Antibody variants against a CsgH-like domain-containing protein

The starting design is an antibody Fv that sits across several strands of a CsgH-like domain-containing protein from Burkholderia. All structures and binding effects here are computed, not measured, and may be mistaken.

Target: MVGIHDLNAYFDIAASAGGVNIVPHVQAAAPVDVSYSLRITKTGGAGSASLTRSGESRLAGGEDRPLATMRLSVDSGDICKATLVLHVNGEHAEYSVDCNPQRASN

Starting design: VH: QVQLVQSGAEVKKPGASVKVSCKASGYLFDDDSIHWVRQAPGQGLEWMGRILFESGYTKYAPRLQDRVTMTRDTSTSTVYMELSSLRSEDTAVYYCARYGWSGLAYWGQGTTVTVSS VL: DVVMTQSPLSLPVTLGQPASISCKSSQSLRIGKDMDALNWFQQRPGQSPRRLIYEATIRDSGVPDRFSGSGSGTDFTLKISRVEAEDVGVYYCMQAFQFPWTFGQGTRLEIK

A model of the two together, with the target as the first chain:
């Protein structure tokens, strides 16, 4: 039975005109049903925003599947956090990243 | 705000089939799923199954899996539930509901199906 | 299948007083360390069900704060701190831990 430790999840975060596209990806070694919640929070000088998307999907095994794509505007000073919660066969895990590509980092 | 609008009431004889539609008033996303739940008169709720909108992949309640078929039309944001070999105990209100984290967040108005001889 | 058992099945209550509904599952609904796959629904007369609570304790958007959910594992409770006339209806718990998803029998809440 596929469990949470048999999944690989990561974020594809790309700048777009005036903002950012945030695409969580998930891959499993074998076919499995997953459900998920994706939450984006942004805080900064222009105020705060919180966006949530949830869904169900079936992974075919070996497939690198993009889940919901979310898009929002960000400024260079904004703090953006993307959080993905996956549920698989009675287990769950949380994945988080900084989603502001305009912030410089070393 | 997305609403689910179901097809109208149906009267059927035993042995017939019924096909109920559920149309989203907005756009359904690739990872949306629609579940079906029925409620016999004066009774509780029974989960029938679900369909993943993008792939068409289904999961059915074991009690019903030989008689229920769920399909979808991606171009019209519509799902269908068909129940065959109808019996009087299939008389119920049939609801479609959209998945919302850990359960069923948005429900259609229901479709009454009456099976009588 | 996971069997969901509600009590009481009939709940007469005086306006303004608290109400409490129990839901028990035949197996644990716990996902990981801290999530329970339990929903509560309200069905007013002649209407579709409306989700009140998900993950056993989290109120859905637009649900009044007089509704609260508690419990974990196999034992869950829905509470209404002060019952109002609009709360009349049937309340259901549902497990979303494994397919087939299953509901409790329902609790009919009435004023009196």
């Amino acid at each position: 039975m596929v469990g949470i430790h048999d999944l690989n999840a990561y974020f594809d975060i790309a700048a777009s005109a005036g903002g950012v596209n945030i695409v969580p990806h998930v891959q499993a070694a074998a076919p499995v049903d997953v459900s998920y919640s994706l939450r984006i929070t942004k805080t900064g000088g222009a105020g705060s925003a919180s966006l949530t998307r949830s869904g169900e999907s079936r992974l075919a095994g070996g497939e690198d599947r993009p889940l919901a794509t979310m898009r929002l505007s960000v400024d260079s000073g904004d703090i953006c956090k993307a959080t993905l919660v996956l549920h698989v066969n009675g287990e769950h895990a949380e994945y988080s990243v900084d989603c502001n590509p305009q912030r410089a980092s070393n | 705000q997305v609403q689910l609008v179901q097809s109208g009431a149906e009267v059927k004889k035993p042995g017939a089939s019924v096909k109920v539609s559920c149309k989203a008033s907005g756009y359904l996303f690739d990872d949306d799923s629609i579940h079906w739940v029925r409620q016999a008169p004066g009774q509780g709720l029974e989960w029938m199954g679900r369909i993943l909108f993008e792939s068409g992949y289904t999961k059915y309640a074991p009690r019903l899996q030989d008689r229920v078929t769920m399909t979808r039309d991606t171009s019209t944001s519509t799902v269908y539930m068909e129940l065959s070999s109808l019996r009087s105990e299939d008389t119920a209100v049939y609801y479609c509901a959209r998945y919302g984290w850990s359960g069923l967040a948005y429900w259609g108005q229901g479709t009454t199906v009456t099976v009588s001889s | 299948d996971v069997v969901m058992t509600q009590s009481p099945l009939s709940l007469p209550v005086t306006l303004g007083q608290p109400a409490s509904i129990s839901c028990k599952s035949s197996q644990s609904l716990r996902i990981g360390k801290d999530m329970d796959a339990l929903n509560w629904f309200q069905q007013r007369p002649g209407q579709s069900p409306r989700r009140l609570i998900y993950e056993a304790t989290i109120r859905d958007s637009g649900v009044p704060d007089r509704f609260s959910g508690s419990g974990s594992g196999t034992d869950f409770t829905l509470k209404i701190s002060r019952v109002e006339a609009e709360d009349v209806g049937v309340y259901y718990c549902m497990q979303a831990f494994q397919f087939p998803w299953t509901f409790g029998q329902g609790t009919r809440l009435e004023i009196k």

HC and LC mark the antibody's heavy and light chains, each numbered sequentially; residues without a prefix belong to the target. HC Ser33 and HC His35 hydrogen-bond to Glu56, HC Arg50 forms salt bridges with Asp33 and Glu56, and HC Tyr99 lies against Gly55 and Glu56. HC Trp101 covers a patch including Ser35, Ser37 and Val85, while the light chain meets the stretch from His87 to His92. Each variant is compared with the working design, the best so far.

With LC Phe97→His and LC Phe99→Tyr together, is the variant a stronger binder than the start, or a weaker one? A far stronger one, by prediction. LC Phe99 only grazes Glu56, whereas tyrosine hydrogen-bonds to it and uses its backbone to bond to Asn89. LC His97 keeps the packing against Gly90 and adds backbone hydrogen bonds to His87 and Gly90. The new polar contacts plausibly help, though this variant cannot apportion the credit. Both mutations enter the working design.

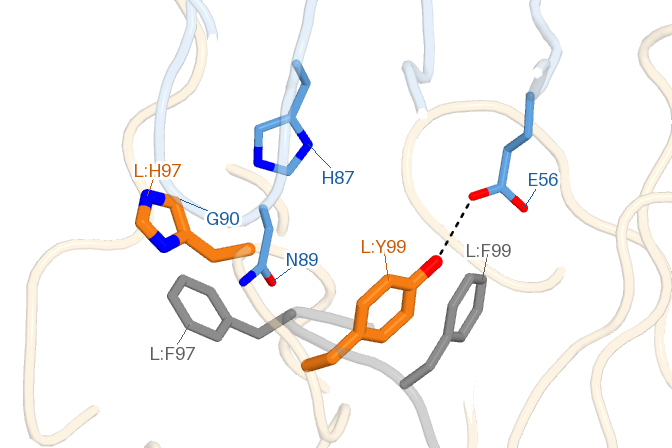
LC Phe97→His and LC Phe99→Tyr, with old side chains gray, new ones orange, and target residues Glu56, His87, Asn89 and Gly90 blue. Here and below, any dashes link polar atoms that lie close in one sampled model; the discussion ignores those that don't recur across predictions.

Would HC Tyr99→Leu be a gain or a loss for binding? A large predicted loss. Tyrosine rests on Gly55 and Glu56, but leucine finds no lasting contact, perhaps because it lacks the ring's reach and flat face. The bond from HC His35 to Glu56 also disappears, and new hydrogen bonds to Ser35 and Ser54 do not compensate.

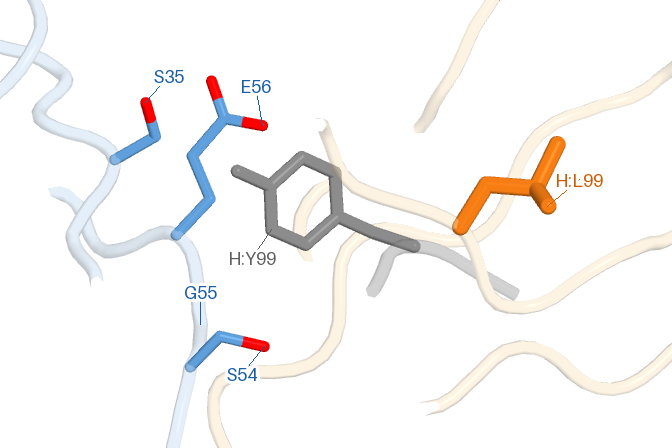
HC Tyr99→Leu beside target Ser35, Ser54, Gly55 and Glu56.

What is LC Met35→Trp likely to do to binding? Likely diminish it sharply. In the working design, methionine lies against Val85; with tryptophan, the antibody cannot be placed reliably. A rigid double ring may not fit where a flexible chain does.

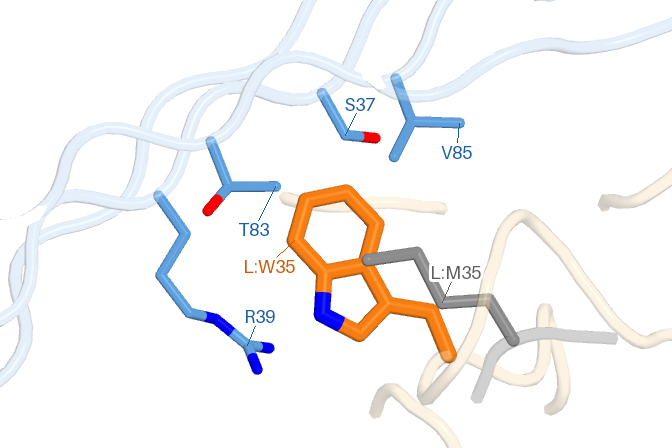
LC Met35→Trp near target Ser37, Arg39, Thr83 and Val85.

Is LC Tyr99→Phe predicted to strengthen or weaken binding? To weaken it greatly. The hydrogen bonds to Glu56 and Asn89 vanish, and the antibody shifts on the target. Because only a hydroxyl is removed, this reversal suggests that its bond to the Glu56 carboxylate helps hold the antibody in place.

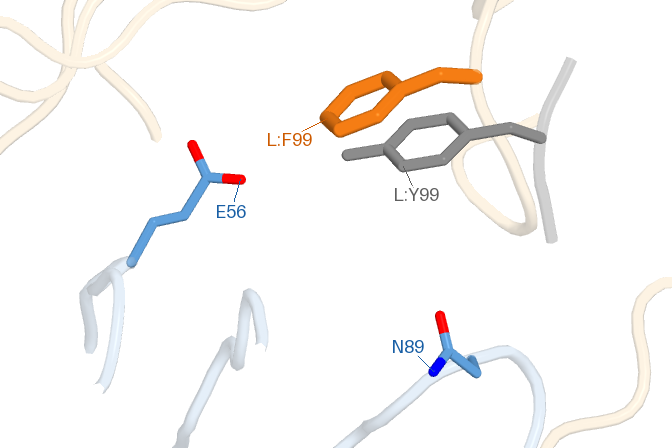
LC Tyr99→Phe with target Glu56 and Asn89.

A colleague thinks the LC Ile58→Leu variant binds more poorly than the working design; is that so? No, predicted binding is comparable. Both side chains merely brush Arg39, so exchanging these similar hydrophobic residues changes little at the interface. The working design keeps isoleucine.

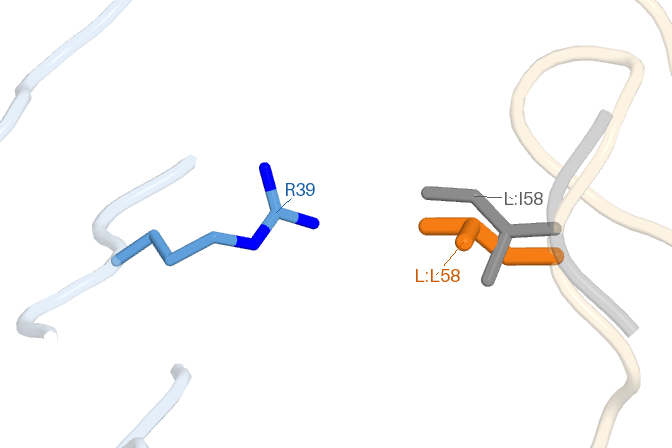
LC Ile58→Leu beside target Arg39.

Which better describes the variant with HC Trp101→Glu and LC Ala96→Asn: a stronger binder or a weaker one? A much weaker one, as modelled. In the working design, the tryptophan covers Ser37, Arg39 and Thr52 through Ser54; glutamate keeps only the backbone hydrogen bond to Ser54. LC position 96 scarcely reaches His87 either way. Losing aromatic packing with nothing to replace it is a plausible cause, but the two effects are not separated.

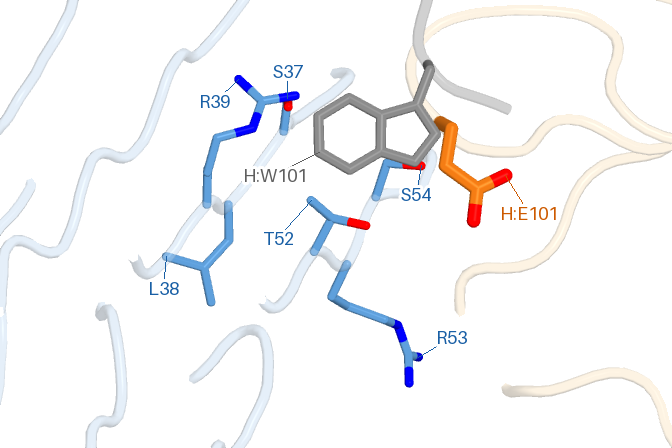
HC Trp101→Glu with target Ser37, Arg39, Thr52, Arg53 and Ser54.

Would HC Tyr99→Phe be a gain or a loss? A large computed loss. Tyrosine packs against Gly55 and Glu56, and although phenylalanine retains the ring, the variant has no dependable binding arrangement. The hydroxyl appears to matter, but those packing contacts do not explain why.

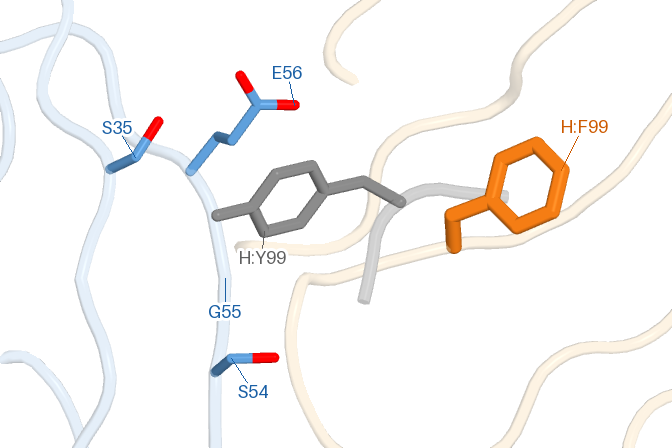
HC Tyr99→Phe near target Ser35, Ser54, Gly55 and Glu56.

What is HC Ser33→Phe likely to do to binding? Likely reduce it greatly. Serine sits against Glu56 and hydrogen-bonds to it, while the variant yields no convincing complex. Phenylalanine cannot donate that bond and probably crowds the site.

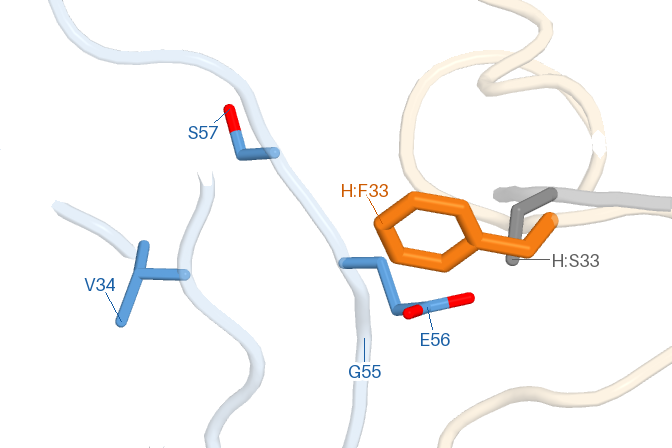
HC Ser33→Phe, laid onto the working design's pose, with target Val34, Gly55, Glu56 and Ser57.

Is HC Gly100→Ala predicted to strengthen or weaken binding? To strengthen it. The contacts offer no explanation: both residues only skim Ser54, and LC Lys33 loses a backbone hydrogen bond to Glu94. Alanine allows fewer backbone conformations than glycine and may steady the loop. It joins the working design.

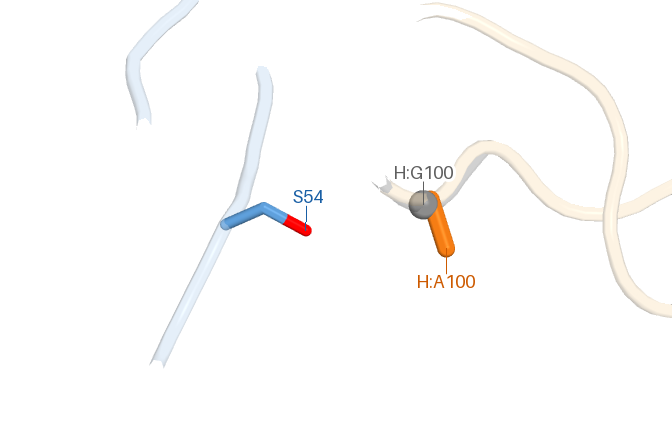
HC Gly100→Ala beside target Ser54.

Is it true, as a colleague suggests, that LC Gln98→Thr with LC Trp101→His makes a poorer binder? Yes, a far poorer one by prediction. Glutamine's packing against Asn89 gives way to glancing contacts with Asn89 and Gly90, and histidine loses tryptophan's faint touch on Glu56. The tryptophan might also support neighbouring loops, but either mutation could be responsible.

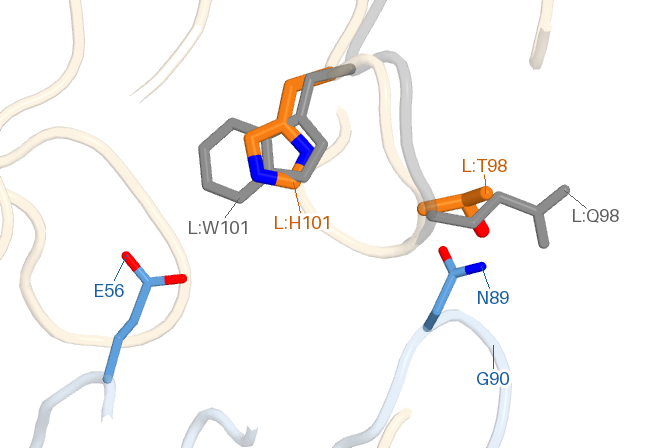
LC Gln98→Thr and LC Trp101→His with target Glu56, Asn89 and Gly90.

Does HC Trp101→Gly with HC Ser102→Phe give a stronger binder or a weaker one? A stronger one, as computed. Glycine gives up tryptophan's packing but keeps the backbone hydrogen bond to Ser54. Where serine has no settled contact, phenylalanine nestles against Ser35, Tyr36, Ser37, Val85, His87 and His92. HC Tyr99 also gains a hydrogen bond to the Tyr36 backbone, although LC His97 loses its bonds to His87 and Gly90. An aromatic ring one position along seems to suit this patch, with glycine perhaps making room. The mutations are carried forward as a pair.

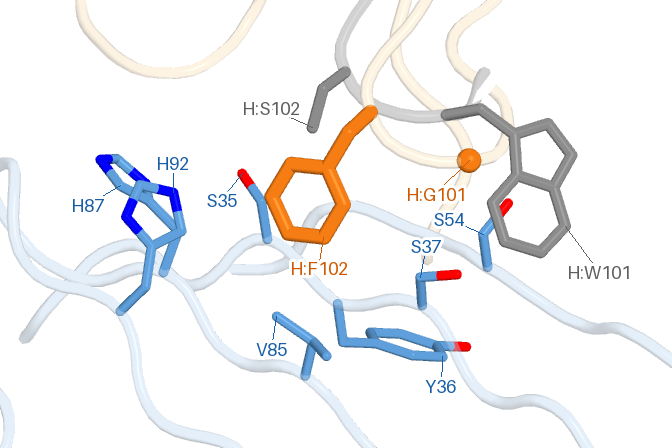
HC Trp101→Gly and HC Ser102→Phe with target Ser35, Tyr36, Ser37, Ser54, Val85, His87 and His92.

Would HC Tyr99→Asn be a gain or a loss for binding? A large modelled loss. Tyrosine bonds to the Tyr36 backbone and lies along Ser54 through Glu56, whereas the shorter asparagine hardly reaches Glu56. HC Ser33 and HC His35 lose their bonds to Glu56 too, although HC Arg50 gains a salt bridge there. The tyrosine may help align this whole cluster.

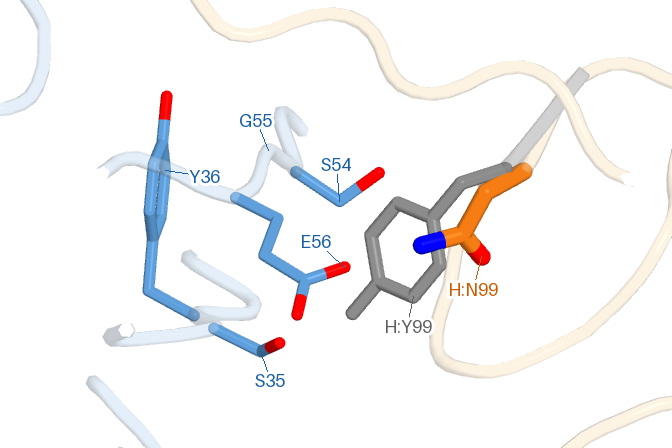
HC Tyr99→Asn with target Ser35, Tyr36, Ser54, Gly55 and Glu56.

What are HC Ser33→Arg and HC Tyr99→Ile together likely to do to binding? Likely diminish it greatly. Both original residues contact Glu56, and no trustworthy placement emerges without them. Arginine complements glutamate in charge but may be too long for serine's place, while isoleucine lacks tyrosine's ring and hydroxyl. Either could account for the result.

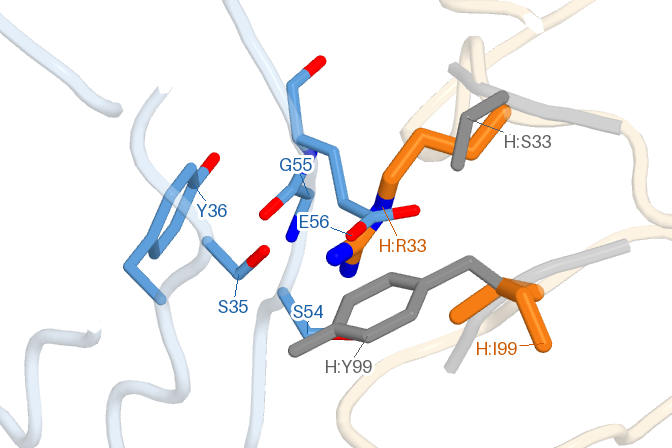
HC Ser33→Arg and HC Tyr99→Ile, laid onto the working design's pose, near target Tyr36, Gly55 and Glu56.

Is HC Asp31→Lys with LC Met35→Val predicted to strengthen or weaken binding? To weaken it severely. Aspartate hydrogen-bonds to Tyr36 and pairs backbone to backbone with Glu56, while methionine leans on Val85. The variant's position is too uncertain to assign new contacts. Lysine may disrupt the fit at Tyr36, valine may fall short of Val85, or both.

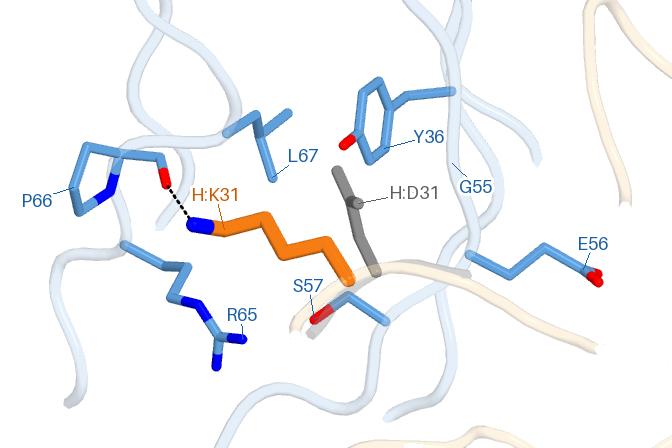
HC Asp31→Lys near target Tyr36, Gly55, Glu56 and Arg65.

A colleague expects LC Asp34→Lys with LC Glu55→Asn to lower affinity; do the predictions agree? Yes, and by a wide margin. LC Glu55 hydrogen-bonds to Ser37 and forms a salt bridge with Arg39, while LC Asp34 just grazes Glu94. Neither replacement holds a contact, and the antibody shifts, separating HC Phe102 from Val85. The lost charge pair is a reasonable suspect, though it is not isolated here.

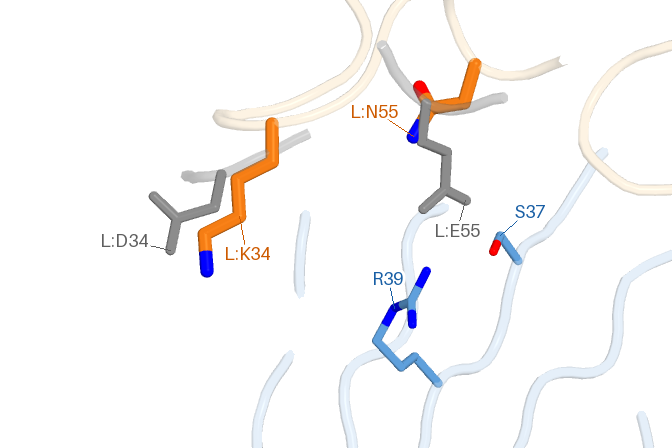
LC Asp34→Lys and LC Glu55→Asn with target Ser37 and Arg39.

Which better describes the LC Glu55→Trp variant: stronger or weaker than the working design? Weaker, by prediction. Tryptophan lies against Ser37 and Arg39 but makes neither the hydrogen bond nor the salt bridge. Packing appears to be an incomplete substitute for a carboxylate facing these polar residues.

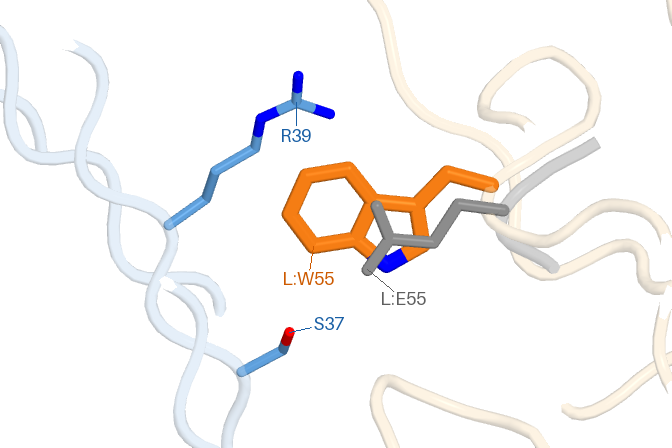
LC Glu55→Trp beside target Ser37 and Arg39.

Would HC Tyr99→Phe with LC His97→Tyr be a gain or a loss? A predicted loss. Phenylalanine keeps the packing along Ser54 through Glu56 but cannot bond to the Tyr36 backbone. LC His97 contacts His92; its replacement hydrogen-bonds to His87, Gly90 and His92, while HC Phe102 and LC Ile31 lose their packing against His92. The missing hydroxyl and lost packing may outweigh the new bonds, leaving the effect of LC Tyr97 alone unknown.

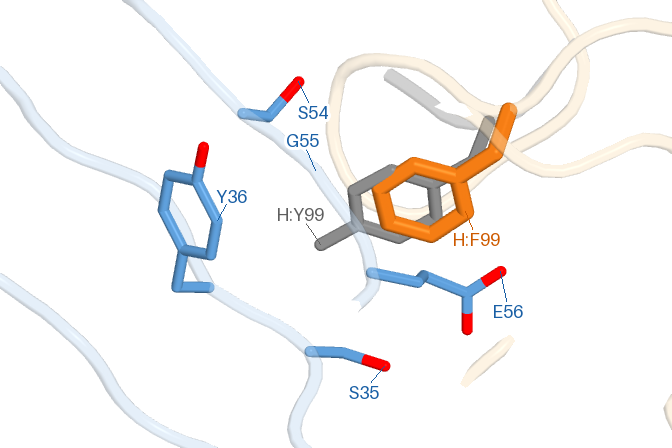
HC Tyr99→Phe with target Ser35, Tyr36, Ser54, Gly55 and Glu56.

What are HC Ser33→Asn and HC Tyr57→Glu likely to do to binding? Likely diminish it sharply. Serine bonds to Glu56 and tyrosine rests against Arg58, but the variant settles into no reliable arrangement. Even asparagine may be too large for the serine's site, or glutamate's charge may be a poor exchange for a ring beside Arg58.

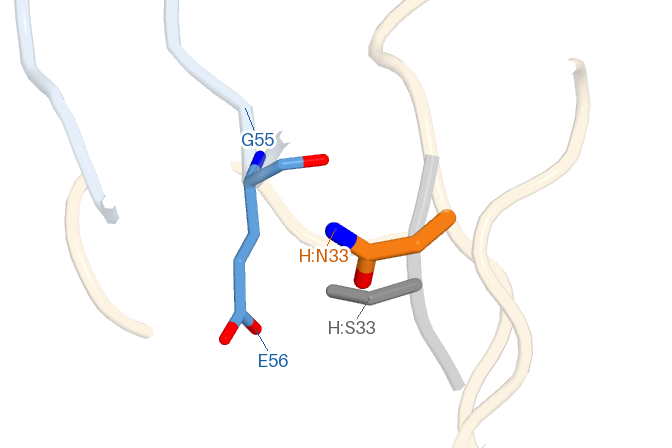
HC Ser33→Asn, laid onto the working design's pose, with target Gly55 and Glu56.

The best design overall carries HC Gly100→Ala, HC Trp101→Gly, HC Ser102→Phe, LC Phe97→His and LC Phe99→Tyr. It is predicted to bind far better than the start, with a confidently modelled interface.

Final design: VH: QVQLVQSGAEVKKPGASVKVSCKASGYLFDDDSIHWVRQAPGQGLEWMGRILFESGYTKYAPRLQDRVTMTRDTSTSTVYMELSSLRSEDTAVYYCARYAGFGLAYWGQGTTVTVSS VL: DVVMTQSPLSLPVTLGQPASISCKSSQSLRIGKDMDALNWFQQRPGQSPRRLIYEATIRDSGVPDRFSGSGSGTDFTLKISRVEAEDVGVYYCMQAHQYPWTFGQGTRLEIK

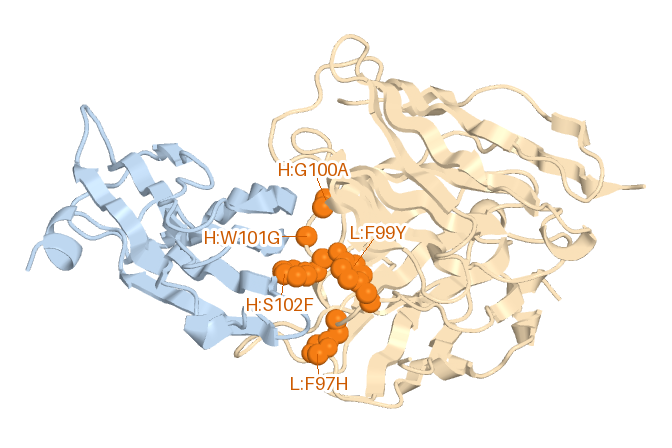
The final complex, with the target pale blue, the antibody pale orange, and side chains that differ from the start as orange spheres.

Against this target, the predictions favor surrounding Glu56 with hydrogen-bond donors: a small serine at HC 33, histidine at HC 35 and tyrosine at LC 99. They also favor tyrosine at HC 99, with its ring along Ser54 through Glu56 and its hydroxyl reaching the Tyr36 backbone. The patch around Ser35, Val85 and His87 suits an aromatic ring, best supplied here by HC Phe102 following HC Ala100 and HC Gly101. An acidic side chain at LC 55 complements Ser37 and Arg39, while HC Asp31 at Tyr36, HC Tyr57 at Arg58, LC Met35 at Val85 and LC His97 at His92 extend the interface.

The predictions argue against removing the hydroxyl from HC Tyr99 or LC Tyr99, enlarging HC Ser33 or LC Met35, and giving up the charge of LC Glu55. More tentatively, since the evidence comes from paired mutations, they favor removing an aromatic contact from the third heavy-chain binding loop only when another takes its place.